Scientist: The target is a Terrabacteria NAD kinase, the enzyme that phosphorylates NAD, and the binder is an 84-residue minibinder.

Target sequence: MPESVDSPASSRRGRVGIVCHPRINLSGPPIVNAVQLLERGGFRVWTYCATSEERPGALTEDLDGTRLIVSFGGDGTMLWTAQQAGPAGIPVLGVNAGRLGFLTQVQLGEEGAALQRWAEGKFTLQRRSLLEVRIGDRIFHALNDAMVDKGAEINFIRLEVSIDGLAVGRFDADGAIVSTATGSTAYGLSLGGPILHPEVEALVFMPLNPHSLFNRPVVIPERSRIAIRIPNAPSVLICDGQLSVGLPPGADVEIASGPTVQLVQFDRERNFFHLLRQKLRWGLPLIDGDEP

Starting design: MDAEERAEEIAELAAARGIRARILDARDNDDGSQTLSFRFELDPDNDESFVRMEVMRMLYHRFGDGRFSLDVEGDRGEVKVYPR

Structure prediction before any mutation:
């Protein structure tokens, strides 16, 4: 042991990370104010800034002692942050610099109050499962979804799918996507998939533009393992909208739930159903011409 | 094709996928690459996640692996296209 007997007061409370998109100025008031508030609260703060394209594998910060990571940006920054924080067991607080989303419940300008509530223990944690995609020895993570997609010069690819070792079938399609409950309000929604409450322990399997008569999204247990073989053509793996790796003919892709990430929540008035009404206009009248 | 023409091409390809994109900037860089900036019109049917995925697919189909990069955050996107 070193001769020092006690850590500074800030190490007693640990560290907080700030991850931001490059369009957000690290020297600007929102970040500077957040850092000052956290330091006055006895936390040490680290900051990191990168594009979503460059983020997987780019974080070199030692996460030891980190109690929270705050994401400043949009959904892309939040997705990347969750992929880093989940395996490390570190909660994430999303601050959105644009429109509030399903993953970011704190608007830019509200982060001071949110961080104070967090520091006072006035929050809850919502667990979200990541997907883990295995291709040979390579591992990729996604919070929303993992997709196998065809190349431009072919009309479709053949997918041989099994779930929990049981053959589901062969699909001629543009590809296939596996979504978490979290991802059910993201890309999967546009494919006609169901909306899943984030506490539902399920995955959704969806062929992408399949050439078959009886295709529907299939909801399966979160514990299930999906295996996809693409025997006849090259394809690509896309995780959370990022191009992850090219797949040669004969590739085997295994998809299952991986680590969880914990999202900090505060306001019951901004619950999941409130967001459905706000973000998706869910349940609103089809005719919206009432002036008065 | 200069950067402005490239940006128009990309906006047209995005429109074919139902994504409306306004060009914010288009620059030819000294190394022969092009940096193109867009604002996407988002709505409940075309949110950030949809735009990120569909634009990624569109760029991959147009340029293949290794010829572009894409960053989508909120309603903003940046595409860099590399020379052959």
């Amino acid at each position: 042991m070193p001769e020092s007997v006690d850590s500074p007061a800030s190490s007693r409370r640990g560290r907080v990370g700030i991850v931001c998109h490059p369009r957000i100025n690290l020297s600007g008031p929102p970040i500077v104010n957040a850092v000052q508030l956290l330091e006055r609260g006895g936390f040490r703060v680290w900051t990191y800034c990168a594009t979503s394209e460059e983020r997987p594998g780019a974080l070199t910060e030692d996460l030891d002692g980190t109690r929270l990571i705050v994401s400043f940006g949009g959904d892309g920054t939040m997705l990347w942050t969750a992929q880093q924080a989940g395996p490390a067991g570190i909660p994430v607080l999303g601050v959105n610099a644009g429109r509030l989303g399903f993953l970011t419940q704190v608007q830019l300008g509200e982060e001071g109050a949110a961080l104070q509530r967090w520091a006072e223990g006035k929050f809850t944690l919502q667990r979200r499962s990541l997907l883990e995609v295995r291709i040979g020895d390579r591992i990729f993570h996604a919070l929303n979804d993992a997709m196998v997609d065809k190349g431009a010069e072919i009309n479709f690819i053949r997918l041989e799918v099994s779930i929990d070792g049981l053959a589901v079938g062969r699909f001629d399609a543009d590809g296939a996507i596996v979504s978490t409950a979290t991802g059910s309000t993201a890309y999967g929604l546009s494919l006609g998939g169901p909306i899943l409450h984030p506490e539902v322990e399920a995955l959704v399997f969806m062929p992408l533009n399949p050439h078959s008569l009886f295709n529907r999204p299939v909801v399966i247990p979160e514990r299930s393992r999906i295996a996809i073989r693409i025997p006849n053509a090259p394809s690509v793996l896309i995780c959370d909208g990022q191009l992850s790796v090219g797949l040669p003919p004969g590739a085997d892709v295994e998809i299952a739930s991986g680590p969880t990430v914990q999202l900090v929540q505060f306001d019951r008035e901004r619950n999941f159903f409130h967001l459905l009404r706000q973000k998706l206009r869910w349940g609103l009248p089809l005719i919206d011409g009432d002036e008065p | 094709m200069d950067a402005e023409e490239r940006a128009e091409e990309i906006a047209e390809l995005a429109a074919a996928r139902g994504i409306r994109a306004r060009i914010l900037d288009a620059r030819d860089n000294d190394d022969g690459s092009q940096t193109l900036s867009f604002r996407f019109e988002l709505d409940p049917d075309n949110d950030e996640s949809f735009v990120r995925m569909e634009v990624m697919r569109m760029l991959y189909h147009r340029f293949g692996d290794g010829r572009f990069s894409l960053d989508v955050e909120g309603d903003r996107g940046e595409v860099k296209v590399y020379p052959r």

What is the site like?

Colleague: The binder's second helix lies across target M147, Y187, I238 and L243, with D149 and D75 nearby. Its third strand reaches target H21 and the glycine-rich stretch from G73 to T77. All structures and binding effects here are predictions, not laboratory measurements.

Scientist: The first round is E73→S. Binder E73 hydrogen-bonds to the backbone of target R23, G74, G76 and T77 and to the T77 side chain, and rests against H21. What happens?

Colleague: The modelled interface deteriorates sharply. Serine keeps only the H21 contact. It is probably too short to reach the glycine-rich stretch, whose backbone NH groups would suit a carboxylate.

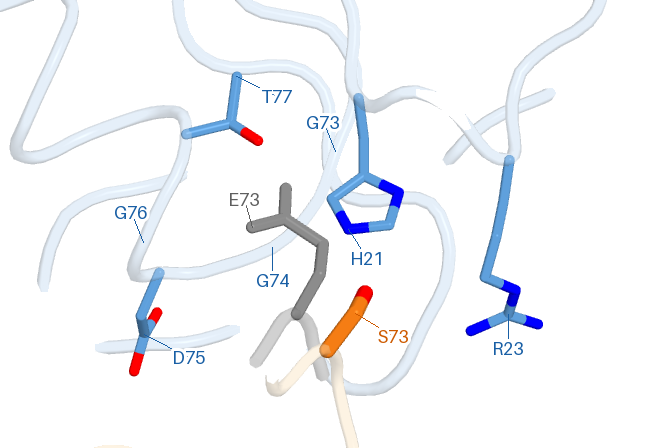
E73→S beside target H21, R23 and G73 to T77, with the old side chain gray, the new one orange and target residues blue. In every panel, a dashed line is a polar contact in that particular model; the text counts only contacts that most of the models share.

Scientist: What about F68→Y, where the third strand leans on target L243?

Colleague: That is expected to reduce affinity greatly, and no reliable binding arrangement emerges. The added hydroxyl may be hard to accommodate in nonpolar surroundings.

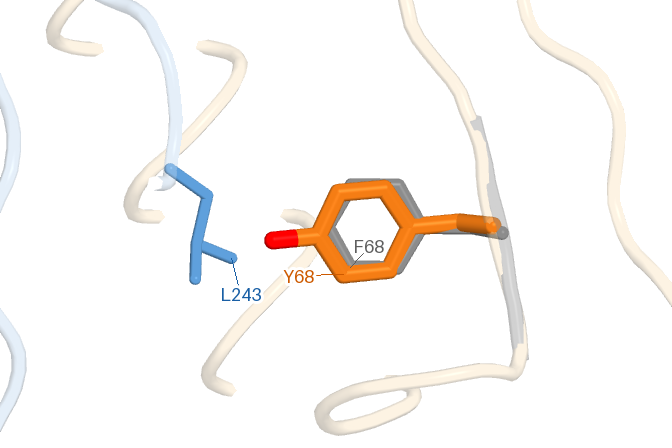
F68→Y near target L243, overlaid on the earlier design's pose.

Scientist: Next door is S69→A. The serine only grazes target E53.

Colleague: The modelled interaction gets much weaker, and the binder's placement becomes uncertain. So faint a contact doesn't explain a loss that large.

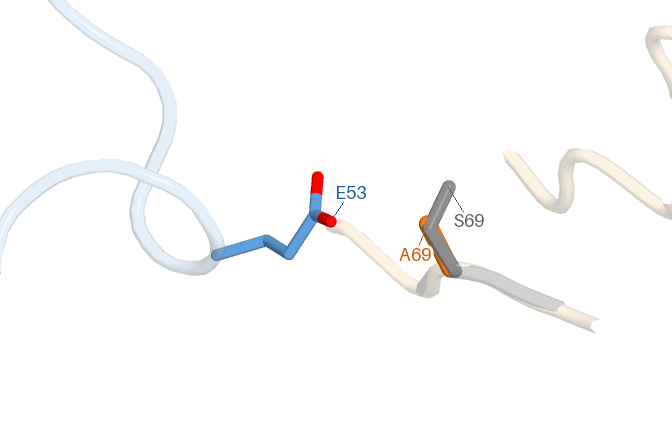
S69→A near target E53, overlaid on the earlier design's pose.

Scientist: In the second helix, F50 sits against target Y187 and S190. How does F50→W fare?

Colleague: The modelled interface deteriorates. Tryptophan keeps both contacts and adds target L191, but binder P44 leaves target L280 and R281, and binder E48 loses its hydrogen bond to target G76. The bulkier ring may shift this end of the helix, outweighing the contacts gained.

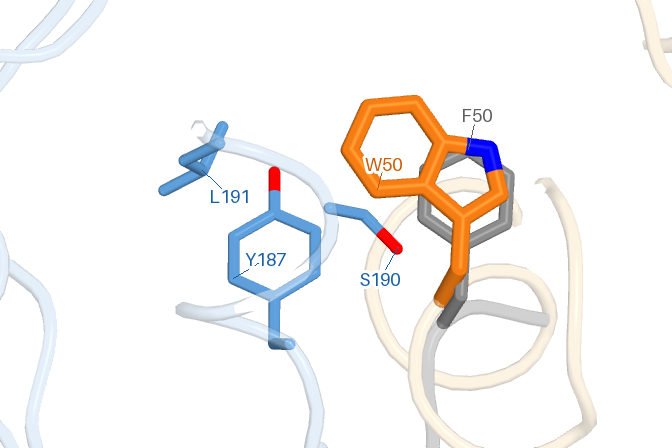
F50→W with target Y187, S190 and L191.

Scientist: Binder E48 hydrogen-bonds to the backbone of target D75 and G76, close to D75's own negative charge. What does E48→K do?

Colleague: It is expected to reduce affinity severely, leaving no dependable pose. Lysine might seem a good partner for D75, but it cannot accept hydrogen bonds from the backbone, which may matter more.

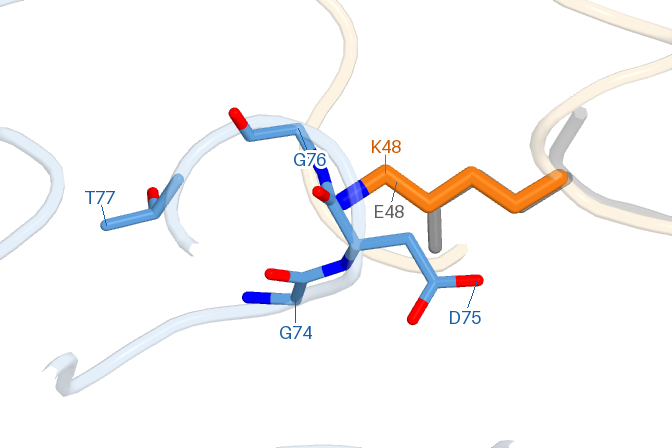
E48→K near target G74 to T77, overlaid on the earlier design's pose.

Scientist: Then Y60→K, replacing a ring that lies on target V236 and L243?

Colleague: Predicted affinity is essentially unchanged, so the tyrosine stays. Lysine still touches V236 and trades L243 for a hydrogen bond to target S244. Its long carbon chain and polar tip may together compensate for the ring.

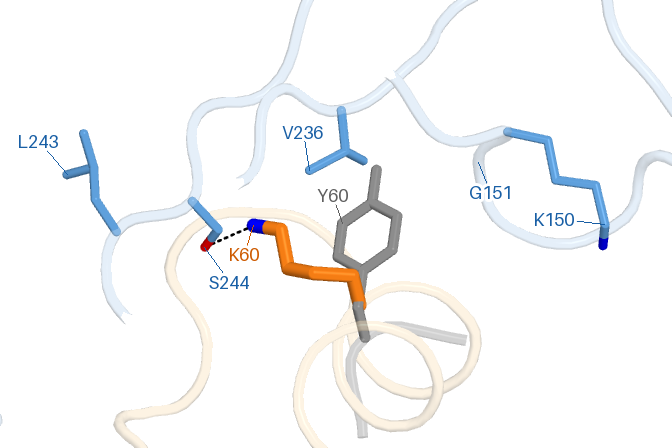
Y60→K with target K150, G151, V236, L243 and S244.

Scientist: Binder M53 nestles among target M147, Y187, I238 and G241. What comes of M53→E?

Colleague: The modelled interface deteriorates badly, with no convincing docked position. Burying a charge in this largely hydrophobic patch is probably costly, especially with target D145 and D240 nearby.

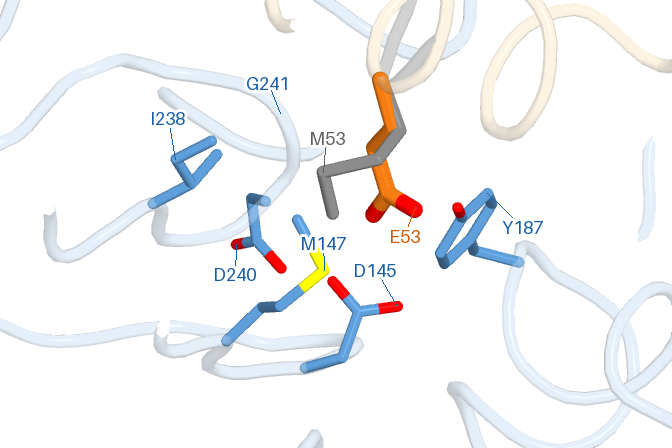
M53→E near target D145, M147, Y187, I238, D240 and G241, overlaid on the earlier design's pose.

Scientist: Back to the glutamate bonded to the backbone of target D75 and G76. And E48→R?

Colleague: The modelled interaction gets far weaker, and again the binder has no settled position. Like lysine, arginine donates hydrogen bonds where the target seems to need an acceptor.

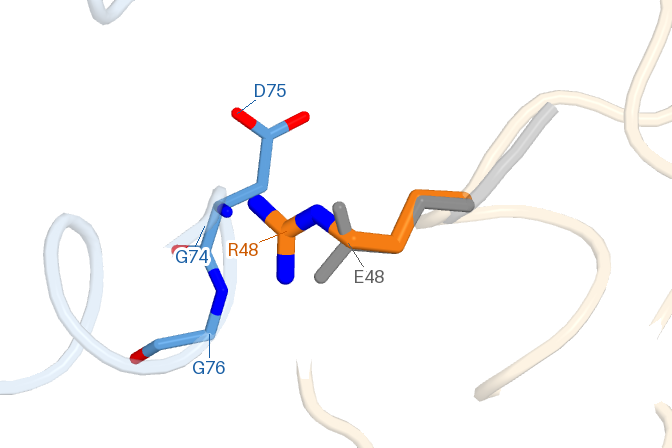
E48→R near target G74, D75 and G76, overlaid on the earlier design's pose.

Scientist: E48→A puts a small, neutral side chain at that same spot beside target D75. What then?

Colleague: This too is expected to reduce affinity greatly, without a trustworthy pose. Added charge or bulk therefore cannot be the whole story. All three replacements remove the carboxylate, suggesting that its backbone hydrogen bonds are worth the proximity to D75.

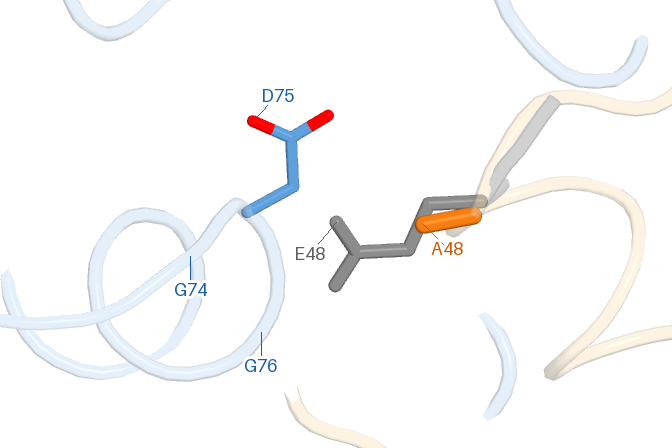
E48→A near target G74, D75 and G76, overlaid on the earlier design's pose.

Scientist: Binder M56 covers target Q242 and L243. How about M56→A?

Colleague: The modelled interface deteriorates markedly, and no clear binding mode remains. Alanine probably leaves a gap where methionine's flexible, nonpolar chain filled the space between helix and target.

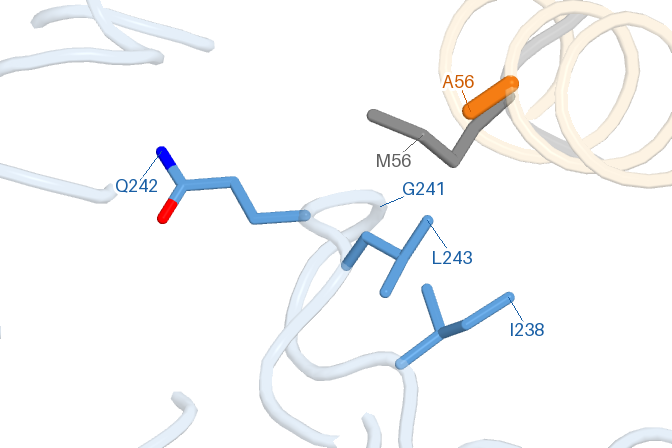
M56→A near target I238, G241, Q242 and L243, overlaid on the earlier design's pose.

Scientist: On the fourth strand, binder R76 lies against target R23, positive beside positive. What is predicted for R76→Y?

Colleague: The swap is expected to enhance affinity, and this becomes the best design so far. Tyrosine still touches R23, presumably without the repulsion. Elsewhere, binder R57 gains a salt bridge to target D174, while the hydrogen bonds from binder E48 to target G76 and from binder E73 to target R23 disappear.

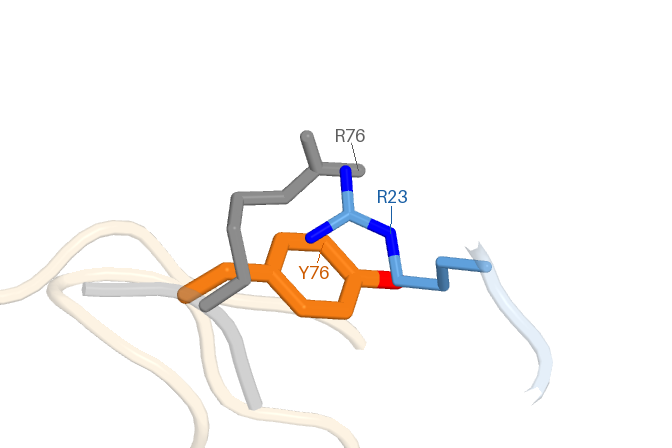
R76→Y with target R23.

Scientist: With Y76 in place, the next round is E54→L. The glutamate touches target Y187 and hydrogen-bonds to it.

Colleague: The modelled interaction holds about level, and the swap isn't kept. Leucine retains the contact without the hydrogen bond, so that bond appears dispensable, though small rearrangements elsewhere may compensate.

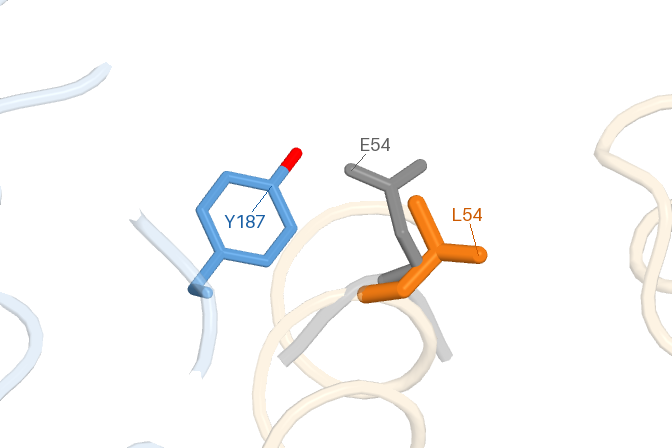
E54→L with target Y187.

Scientist: What if Y76→L replaces the ring now resting on target R23?

Colleague: Predicted affinity hardly moves, and Y76 remains. Leucine also lies against R23. That suggests the earlier gain came from removing the positive charge, with no special need for an aromatic ring.

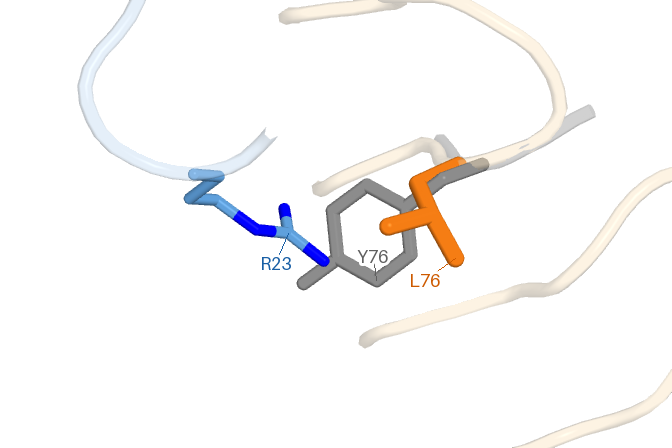
Y76→L with target R23.

Scientist: And F50→Y, at the phenylalanine touching target Y187 and S190?

Colleague: The modelled interface is much the same, so F50 is retained. Tyrosine makes the same contacts. There seems to be room for a hydroxyl, whereas tryptophan's wider double ring fits less well.

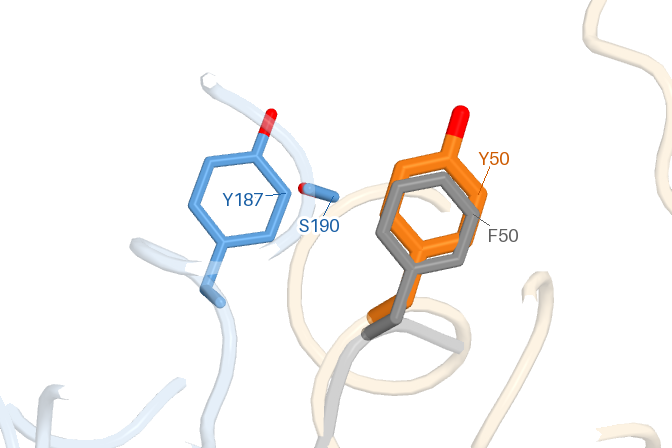
F50→Y with target Y187 and S190.

Scientist: Binder E73 now hydrogen-bonds to target G74 and T77 and touches H21 and G76. What does E73→H give?

Colleague: The modelled interaction gets much weaker. Histidine touches only H21, and binder M56 and Y60 both lose target L243. Although larger than serine, it apparently cannot replace the carboxylate's hold on the backbone either.

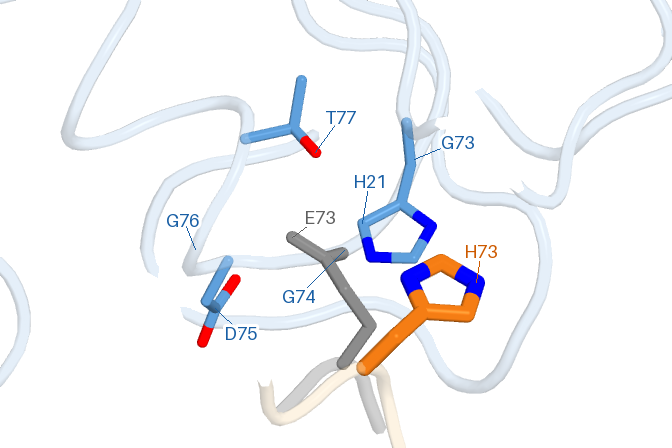
E73→H with target H21 and G73 to T77.

Scientist: Binder H61, in the best design so far, hydrogen-bonds to target D149 and touches K150. What about H61→R?

Colleague: The modelled interface improves, and R61 is carried forward alongside Y76. Arginine forms a salt bridge with D149 and lies against target K150 and A152. That charge pairing probably outweighs both the nearness of positive K150 and the loss of binder R57's bridge to target D174.

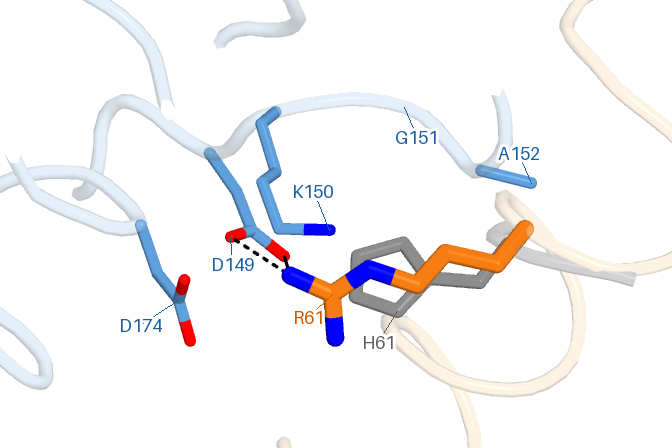
H61→R with target D149, K150, G151, A152 and D174.

Scientist: On that design, how does E73→L do? The glutamate is still bonded to target G74 and T77.

Colleague: It is expected to reduce affinity, so E73 stays. Leucine touches target H21 and G73 but makes none of those hydrogen bonds. The setback is milder than with serine or histidine, perhaps thanks to nonpolar contact, although the parent designs differ.

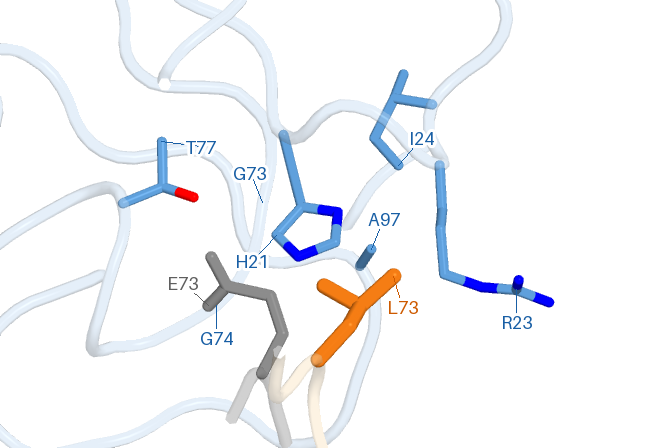
E73→L with target H21, R23, I24, G73, G74, T77 and A97.

Scientist: Which design comes out best overall?

Colleague: The one carrying H61→R/R76→Y. Its modelled interaction is stronger than the starting design's, and its pose is predicted with confidence.

Final design: MDAEERAEEIAELAAARGIRARILDARDNDDGSQTLSFRFELDPDNDESFVRMEVMRMLYRRFGDGRFSLDVEGDYGEVKVYPR

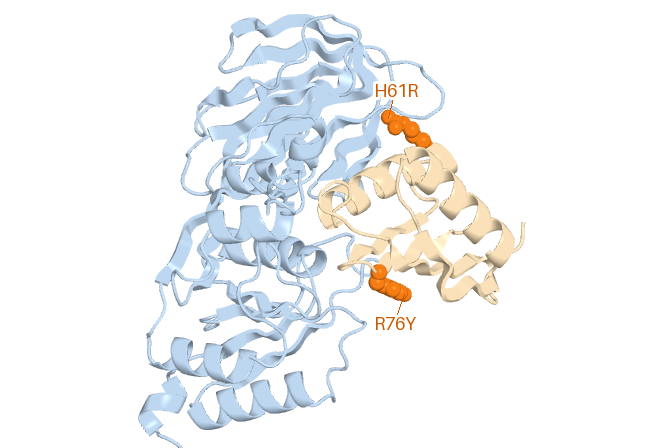
The final complex, with the target pale blue, the binder pale orange and the changed side chains as orange spheres.

Scientist: So what does this target want from a binder?

Colleague: The predictions favor glutamates at binder positions 48 and 73, hydrogen-bonded to the backbone of the target's glycine-rich stretch. They also favor substantial nonpolar side chains in the middle: M53 against target M147, Y187 and I238, with M56 and F68 against L243. Position 50 takes phenylalanine or tyrosine beside target Y187.

Around that core, they favor arginine at binder 61, joining R57 at target D149, and a neutral residue such as tyrosine or leucine at binder 76, facing target R23. Position 54 tolerates leucine, and position 60 lysine.

They argue against replacing either anchoring glutamate, putting an acid at 53, shrinking 56, or using tryptophan at 50 or tyrosine at 68. They also favor keeping serine over alanine at 69, though its contacts don't show why.